A binder for dynein axonemal light chain 1 faced a problem of mixed chemistry. Along the target's strands, aromatic and aliphatic side chains lay beside serines and charged groups, so covering the greasy patches also meant supplying partners for polar atoms that would lose their water.

Target sequence: MDASLSTLGNCEKLSLSTNCIEKIANLNGLKNLRILSLGRNNIKNLNGLEAVGDTLEELWISYNFIEKLKGIHVMKKLKILYMSNNLVKDWAEFVKLAELPCLEDLVFVGNPLEEKHSAEGNWIDEATKRVPKLKKLDGTPVIKEDEEEES

Starting minibinder, 91 residues: GSREEVEEIFRSLLVMLDTGRGSIKEIISLLKELAENAEDEEDRAKLEELEAAFAEELEKGNGDVSDASEELINKAYAVVESIFFKFLDQQ

Here is the predicted structure of the unmutated complex.
């Protein structure tokens, strides 16, 4: 990612999708960034996102090679996370999303974890149990009109 | 429609393209609505071109988003994302 990105201090929305980005870098100057699109790159981890963790509300990072969600907790305002078609395969990684105080809308289709549990017929139930604040999962509203209601 | 309705159309379409879930008929319907609301003739032309490309998929017998070529899906996502960012910059 180019060092000139740091000169975009007033930028609230940035798309770097469909590039050959391998590492997230040079976001320190983006003090007002709310929406970041990094889809269809070669990103393997979330290192570098801490620079915008206090402001970012939407992260679109689908079609990358992310296996681990280490560092995701820094995204204090993240409301929307689109990360379809990555390489997350473990519930131990998925549960880190529960640490996000504002997360409401998640797209996770196409990760090995989702594919396994969709084949077993329990993806929605198992995911929403672990991240109960979700309002939308994979484009479908999560039913929670009675917060204490169970299935 | 209202600005909130148009925003939801953009988001629904982008999620369908991102997940590969949904019907091509619905993509066509959403593209038609976005084209009708486009402020810019160039954007409208791009959306109508996408609509025609997905209509061609239906003619081949492909009814689900997952049946469309990766090339078409990637192009559609990039075009719609670009137009959506312009939409969001408007008050």
């Amino acid at each position: 990612m180019d060092a000139s990105l740091s000169t975009l201090g007033n930028c609230e929305k940035l798309s770097l999708s469909t590039n050959c980005i391998e590492k997230i870098a040079n976001l320190n100057g983006l003090k007002n960034l709310r929406i970041l699109s990094l889809g269809r790159n070669n990103i393997k981890n979330l290192n570098g996102l801490e620079a915008v963790g206090d402001t970012l509300e939407e992260l679109w990072i689908s079609y990358n090679f992310i296996e681990k969600l280490k560092g995701i907790h820094v995204m204090k305002k993240l409301k929307i996370l689109y990360m379809s078609n990555n390489l997350v395969k473990d519930w131990a990684e998925f549960v880190k999303l529960a640490e996000l105080p504002c997360l409401e809308d998640l797209v996770f289709v196409g990760n090995p974890l989702e594919e396994k549990h969709s084949a077993e017929g329990n993806w929605i139930d198992e995911a929403t149990k672990r991240v109960p604040k979700l309002k939308k999962l994979d484009g479908t509203p999560v039913i929670k009109e009675d917060e204490e209601e169970e299935s | 429609g209202s600005r909130e309705e148009v925003e939801e159309i953009f988001r629904s379409l982008l999620v369908m393209l991102d997940t590969g879930r949904g019907s091509i008929k619905e993509i066509i319907s959403l593209l038609k609505e976005l084209a009708e609301n486009a402020e810019d003739e160039e954007d409208r032309a791009k959306l109508e071109e996408l609509e025609a490309a997905f209509a061609e998929e239906l003619e081949k017998g492909n009814g689900d988003v997952s049946d469309a070529s990766e090339e078409l899906i990637n192009k559609a996502y990039a075009v719609v994302e670009s137009i959506f960012f312009k939409f969001l910059d408007q008050q």

The binder presented helices 1 and 4 to this surface. Its L14, F84 and F85 gathered around target W60, while its E8, R11 and D89 formed salt bridges with target K136, E58 and K13, respectively. All structures and effects on binding here are a prediction model's presumably sensible guesses, not measurements.

## Candidate 1: V15I

The helix 1 mutation V15I left predicted affinity essentially unchanged. Valine had rested against target Y82 and V107, whereas isoleucine, one carbon larger, kept only Y82. The extra bulk seemed tolerated but unhelpful, and the starting design remained the running best.

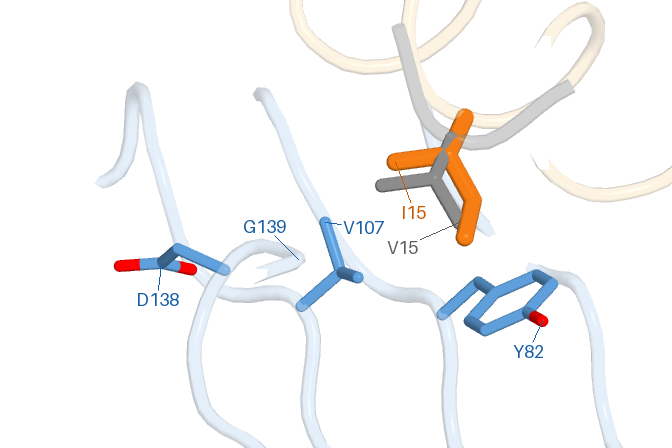
V15I near target Y82 and V107, with the old side chain gray, the new one orange and target residues blue. The close-ups each come from a single predicted structure, whose polar contacts are dashed; the discussion ignores those that don't recur across predictions.

## Candidate 2: R11G

R11G, in helix 1, was predicted to diminish binding sharply. Glycine could not replace the salt bridge to target E58, and binder E81 and F85 also lost contact with target W60. The arginine may have steadied the wider interface, and glycine's flexibility may also have weakened the helix.

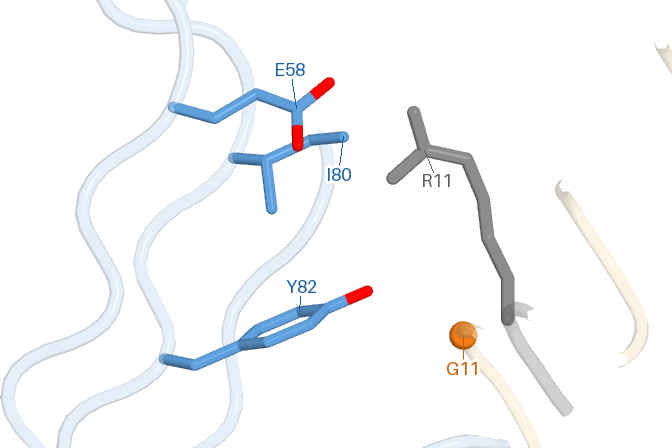
R11G beside target E58, I80 and Y82.

## Candidate 3: F85D+D89I

With F85D+D89I in helix 4, the design was expected to be a weaker binder. Phenylalanine had covered target K13, L14, S15, I35 and W60, whereas aspartate hydrogen-bonded to target S15, S17 and S37. Isoleucine gave up the salt bridge to target K13. The new hydrogen bonds apparently did not repay these losses, though neither mutation was tested alone.

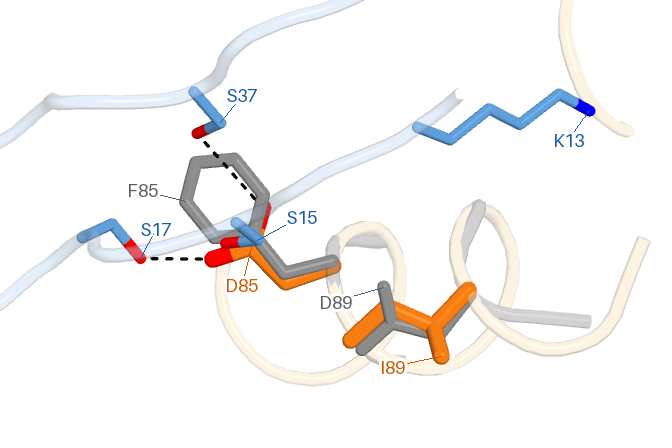
F85D+D89I with target K13, S15, S17 and S37, the old binder overlaid on the new pose.

## Candidate 4: R11H+F85T

Predicted affinity was lower for R11H+F85T. Histidine met target Y82 and held target E58 by a hydrogen bond in place of the salt bridge. Threonine reached only target K13, which lost its salt bridge to binder D89. Weaker charge pairing, reduced nonpolar coverage or both could have been responsible.

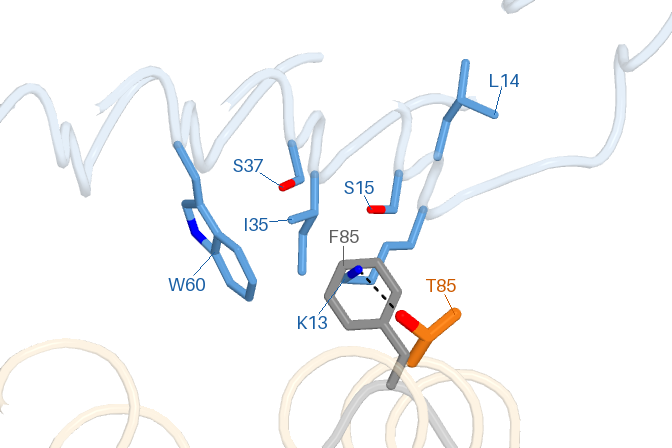
F85T among target K13, S15, I35 and W60.

## Candidate 5: D18S

In helix 1, D18S lowered predicted affinity. Aspartate had hydrogen-bonded to target S62 and S84, but serine only grazed that region, probably because it was too short to keep those bonds. Binder R21 and E81 also lost contacts.

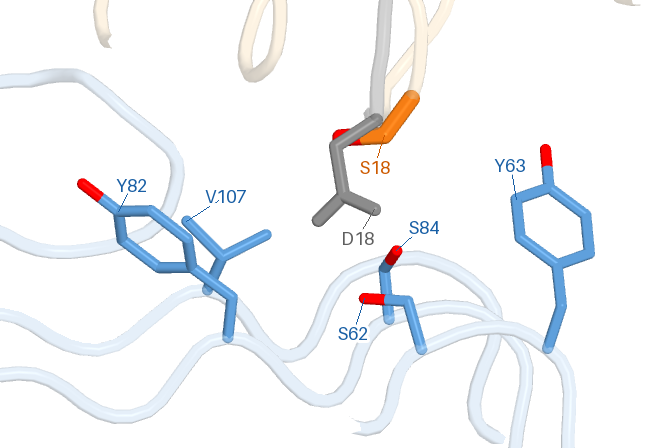
D18S near target S62, Y63 and S84.

## Candidate 6: R11Q

R11Q was expected to give a weaker binder. Glutamine merely brushed target E58, and across the interface binder E81 and F85 left target W60 while binder D89 lost its salt bridge. A neutral polar group seemed a poor substitute for arginine's reach and charge.

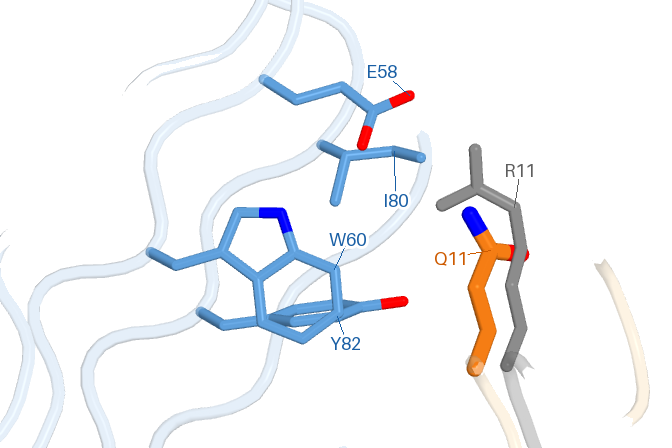
R11Q alongside target E58, W60, I80 and Y82.

## Candidate 7: F85N

F85N was predicted to diminish binding greatly. The ring's broad contact, including target I35 and W60, shrank to a glancing touch on target S15, and binder D18 and E81 lost some hydrogen bonding. As a lone mutation, it suggested that this position needed a large nonpolar surface.

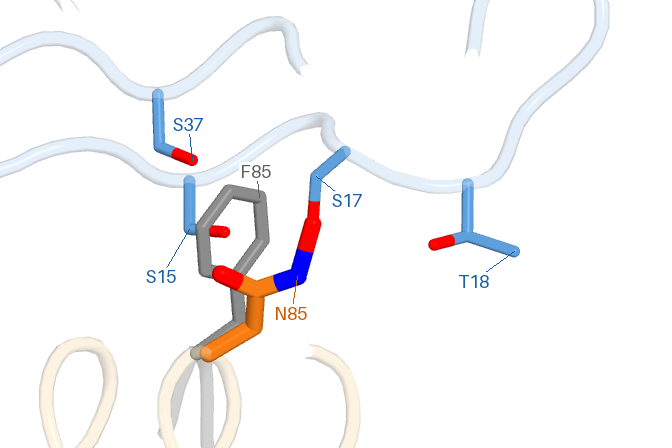
F85N with target S15, S17, T18 and S37, the old binder superimposed on the new pose.

## Candidate 8: Y77F+A78K

The helix 4 pair Y77F+A78K was predicted to boost binding greatly, and became the running best. Tyrosine had lain against target R40, whereas phenylalanine joined the cluster around target W60. Lysine reached target T18, where alanine had made no lasting contact.

In helix 1, binder T19 gained backbone hydrogen bonds to target Y63 and N85 and settled against S84, although binder D18 and E81 lost bonds to target S84 and S17, respectively. Fuller burial of the tryptophan and a better seating of helix 1 plausibly helped, but the credit could not be divided between the mutations.

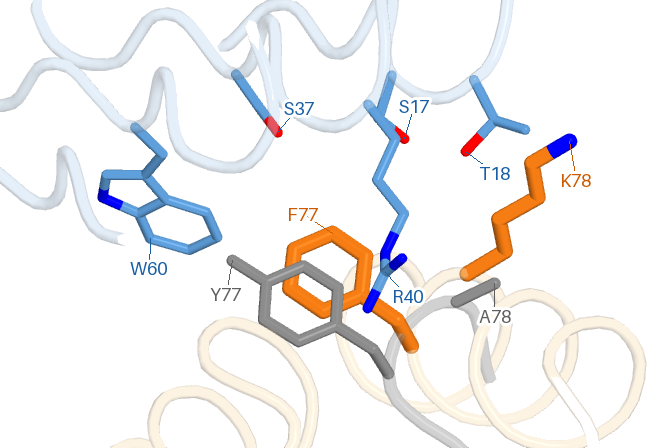
Y77F+A78K amid target T18, R40 and W60.

## Candidate 9: R11N+G20R

Adding R11N+G20R to the new running best made predicted affinity much lower. Asparagine lost the salt bridge to target E58, which now had binder E7 nearby, and the new loop arginine approached target R40. Both like-charge pairings were probably unfavorable, and binder T19 also lost its backbone hydrogen bonds.

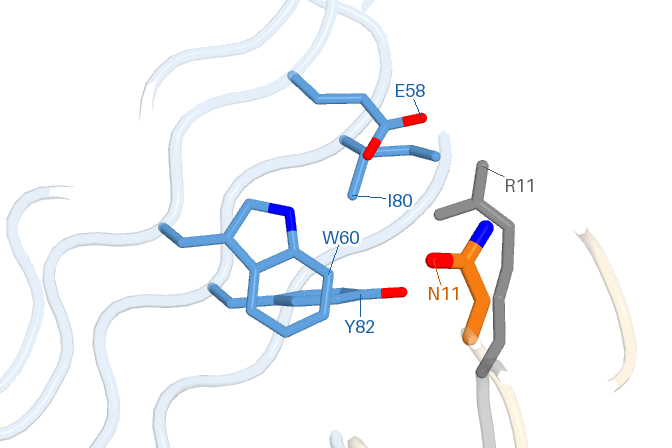
R11N near target E58, W60, I80 and Y82.

## Candidate 10: R21L

The loop mutation R21L was expected to yield a weaker binder. Leucine touched target V109 just as arginine had, so the local contact did not explain the result. The cause may have been indirect, since binder T19 lost its backbone hydrogen bonds while binder D18 gained bonds to target Y63 and S84.

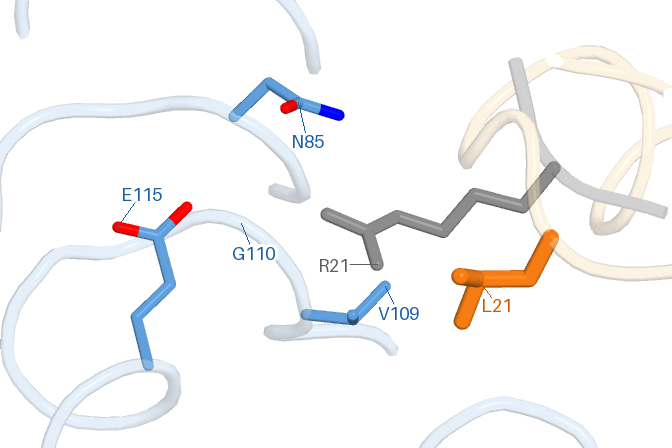
R21L beside target N85, V109, G110 and E115.

## Candidate 11: R11N+L17D

Predicted affinity fell steeply with R11N+L17D, both in helix 1. Previously, arginine had paired with target E58 and leucine had made a backbone hydrogen bond to target R40. This candidate could not be placed reliably on the target, so there were no new contacts to interpret.

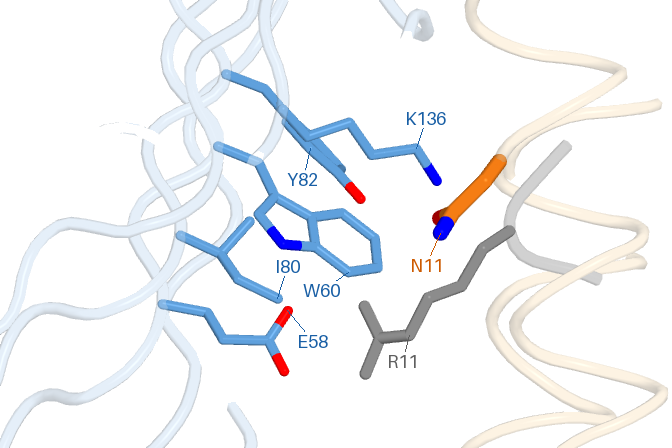
R11N with target E58, W60 and Y82, the variant overlaid on the earlier design's pose.

## Candidate 12: E8M+R11K

A much weaker binder was expected from E8M+R11K in helix 1. Methionine lost glutamate's contact with target K136, already faint in the running best. Lysine kept the salt bridge to target E58 and touched W60, yet binder E7 came close to that same glutamate and binder T19 lost its backbone bonds. Keeping the positive charge was therefore insufficient in this pair, although lysine alone could not be blamed.

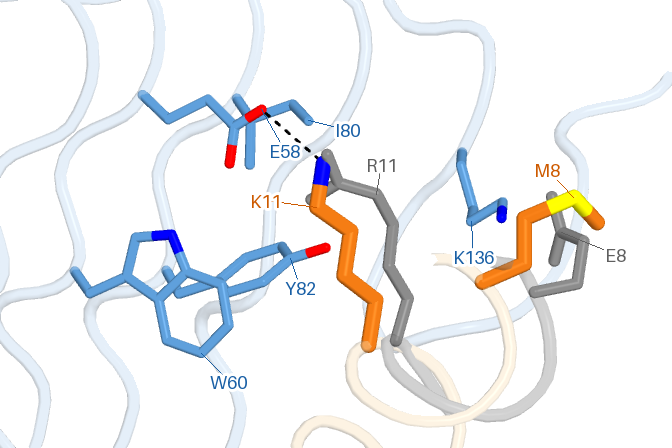
E8M+R11K near target E58, W60 and K136.

## Candidate 13: T19Y+K78E

T19Y+K78E, spanning both helices, was predicted to diminish binding substantially. Tyrosine retained contact with target V109, but the backbone bonds to target Y63 and N85 passed to binder D18. Glutamate still touched target T18 and added a hydrogen bond, while binder F77 left target W60. The bulky tyrosine may have shifted the fit, though the charge reversal could also have contributed.

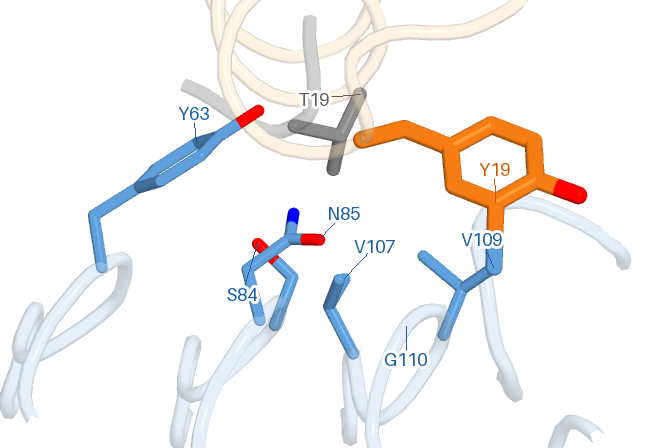
T19Y among target Y63, S84, N85 and V109.

## Candidate 14: V15I+R21M

For V15I+R21M, predicted affinity was far lower. Binder position 15 exchanged target Y82 for V107, methionine lost arginine's contact with target V109, and binder T19 again lost its backbone bonds. Suspicion fell on R21M because V15I had been neutral earlier, but that comparison involved a different background.

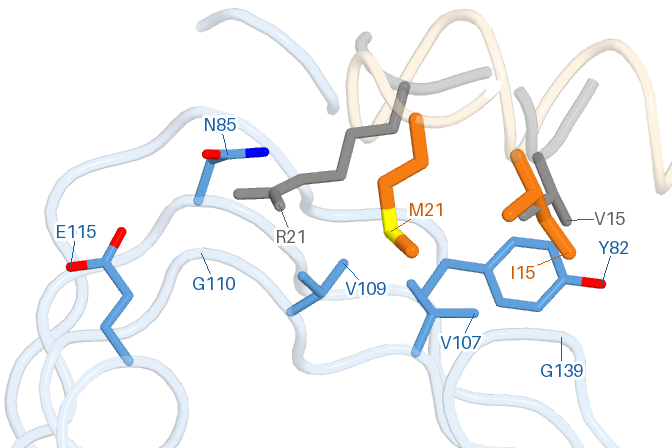
V15I+R21M with target Y82, V107 and V109.

## Candidate 15: L14I

L14I, in helix 1, was expected to make a stronger binder and became the running best. Both side chains lay against target W60, so the contacts did not explain the gain. Isoleucine branches closer to the backbone and may have fitted the ring more snugly.

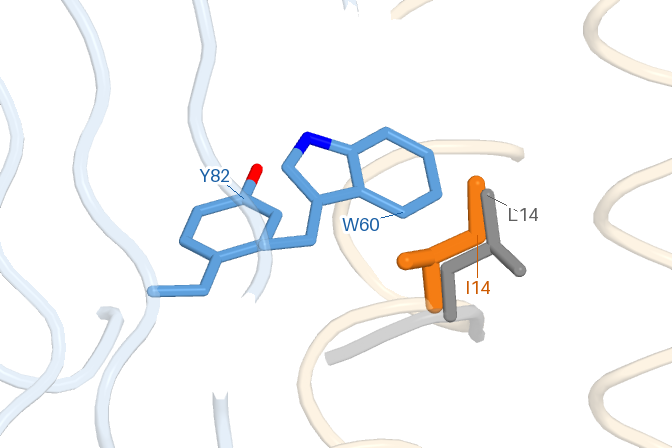
L14I beside target W60 and Y82.

## The final design

The best design overall carried L14I+Y77F+A78K, with a confidently modelled interface and much higher predicted affinity than the start.

Final sequence: GSREEVEEIFRSLIVMLDTGRGSIKEIISLLKELAENAEDEEDRAKLEELEAAFAEELEKGNGDVSDASEELINKAFKVVESIFFKFLDQQ

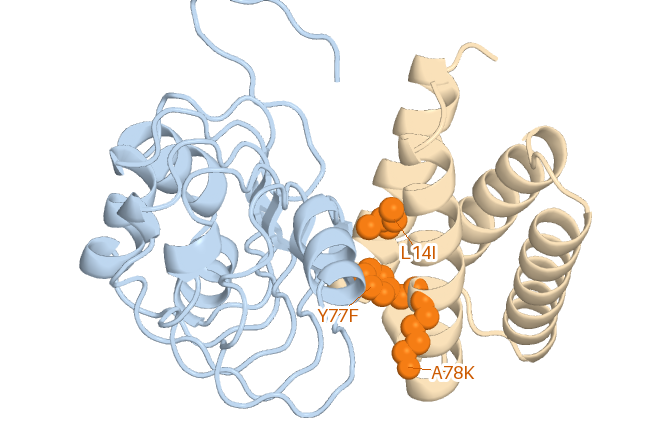
The final complex, with the target pale blue, the binder pale orange and side chains that differ from the start as orange spheres.

The predictions favored a nonpolar cluster around target W60, built from binder I14, F77, F84 and F85, with F77 introduced alongside K78 against target T18. Around it they favored specific polar partners: binder R11 for target E58, D18 for target S62, and E81 for target S15 and S37. At the end of helix 1, the best design kept the small T19, with backbone bonds to target Y63 and N85, and the loop residue R21 against target V109.

The predictions argued against small polar residues at binder position 85, shortening D18 to serine, and replacing R11 or R21. Less directly, paired mutations cautioned against a bulky residue at binder position 19 and against bringing like charges near target E58 or R40.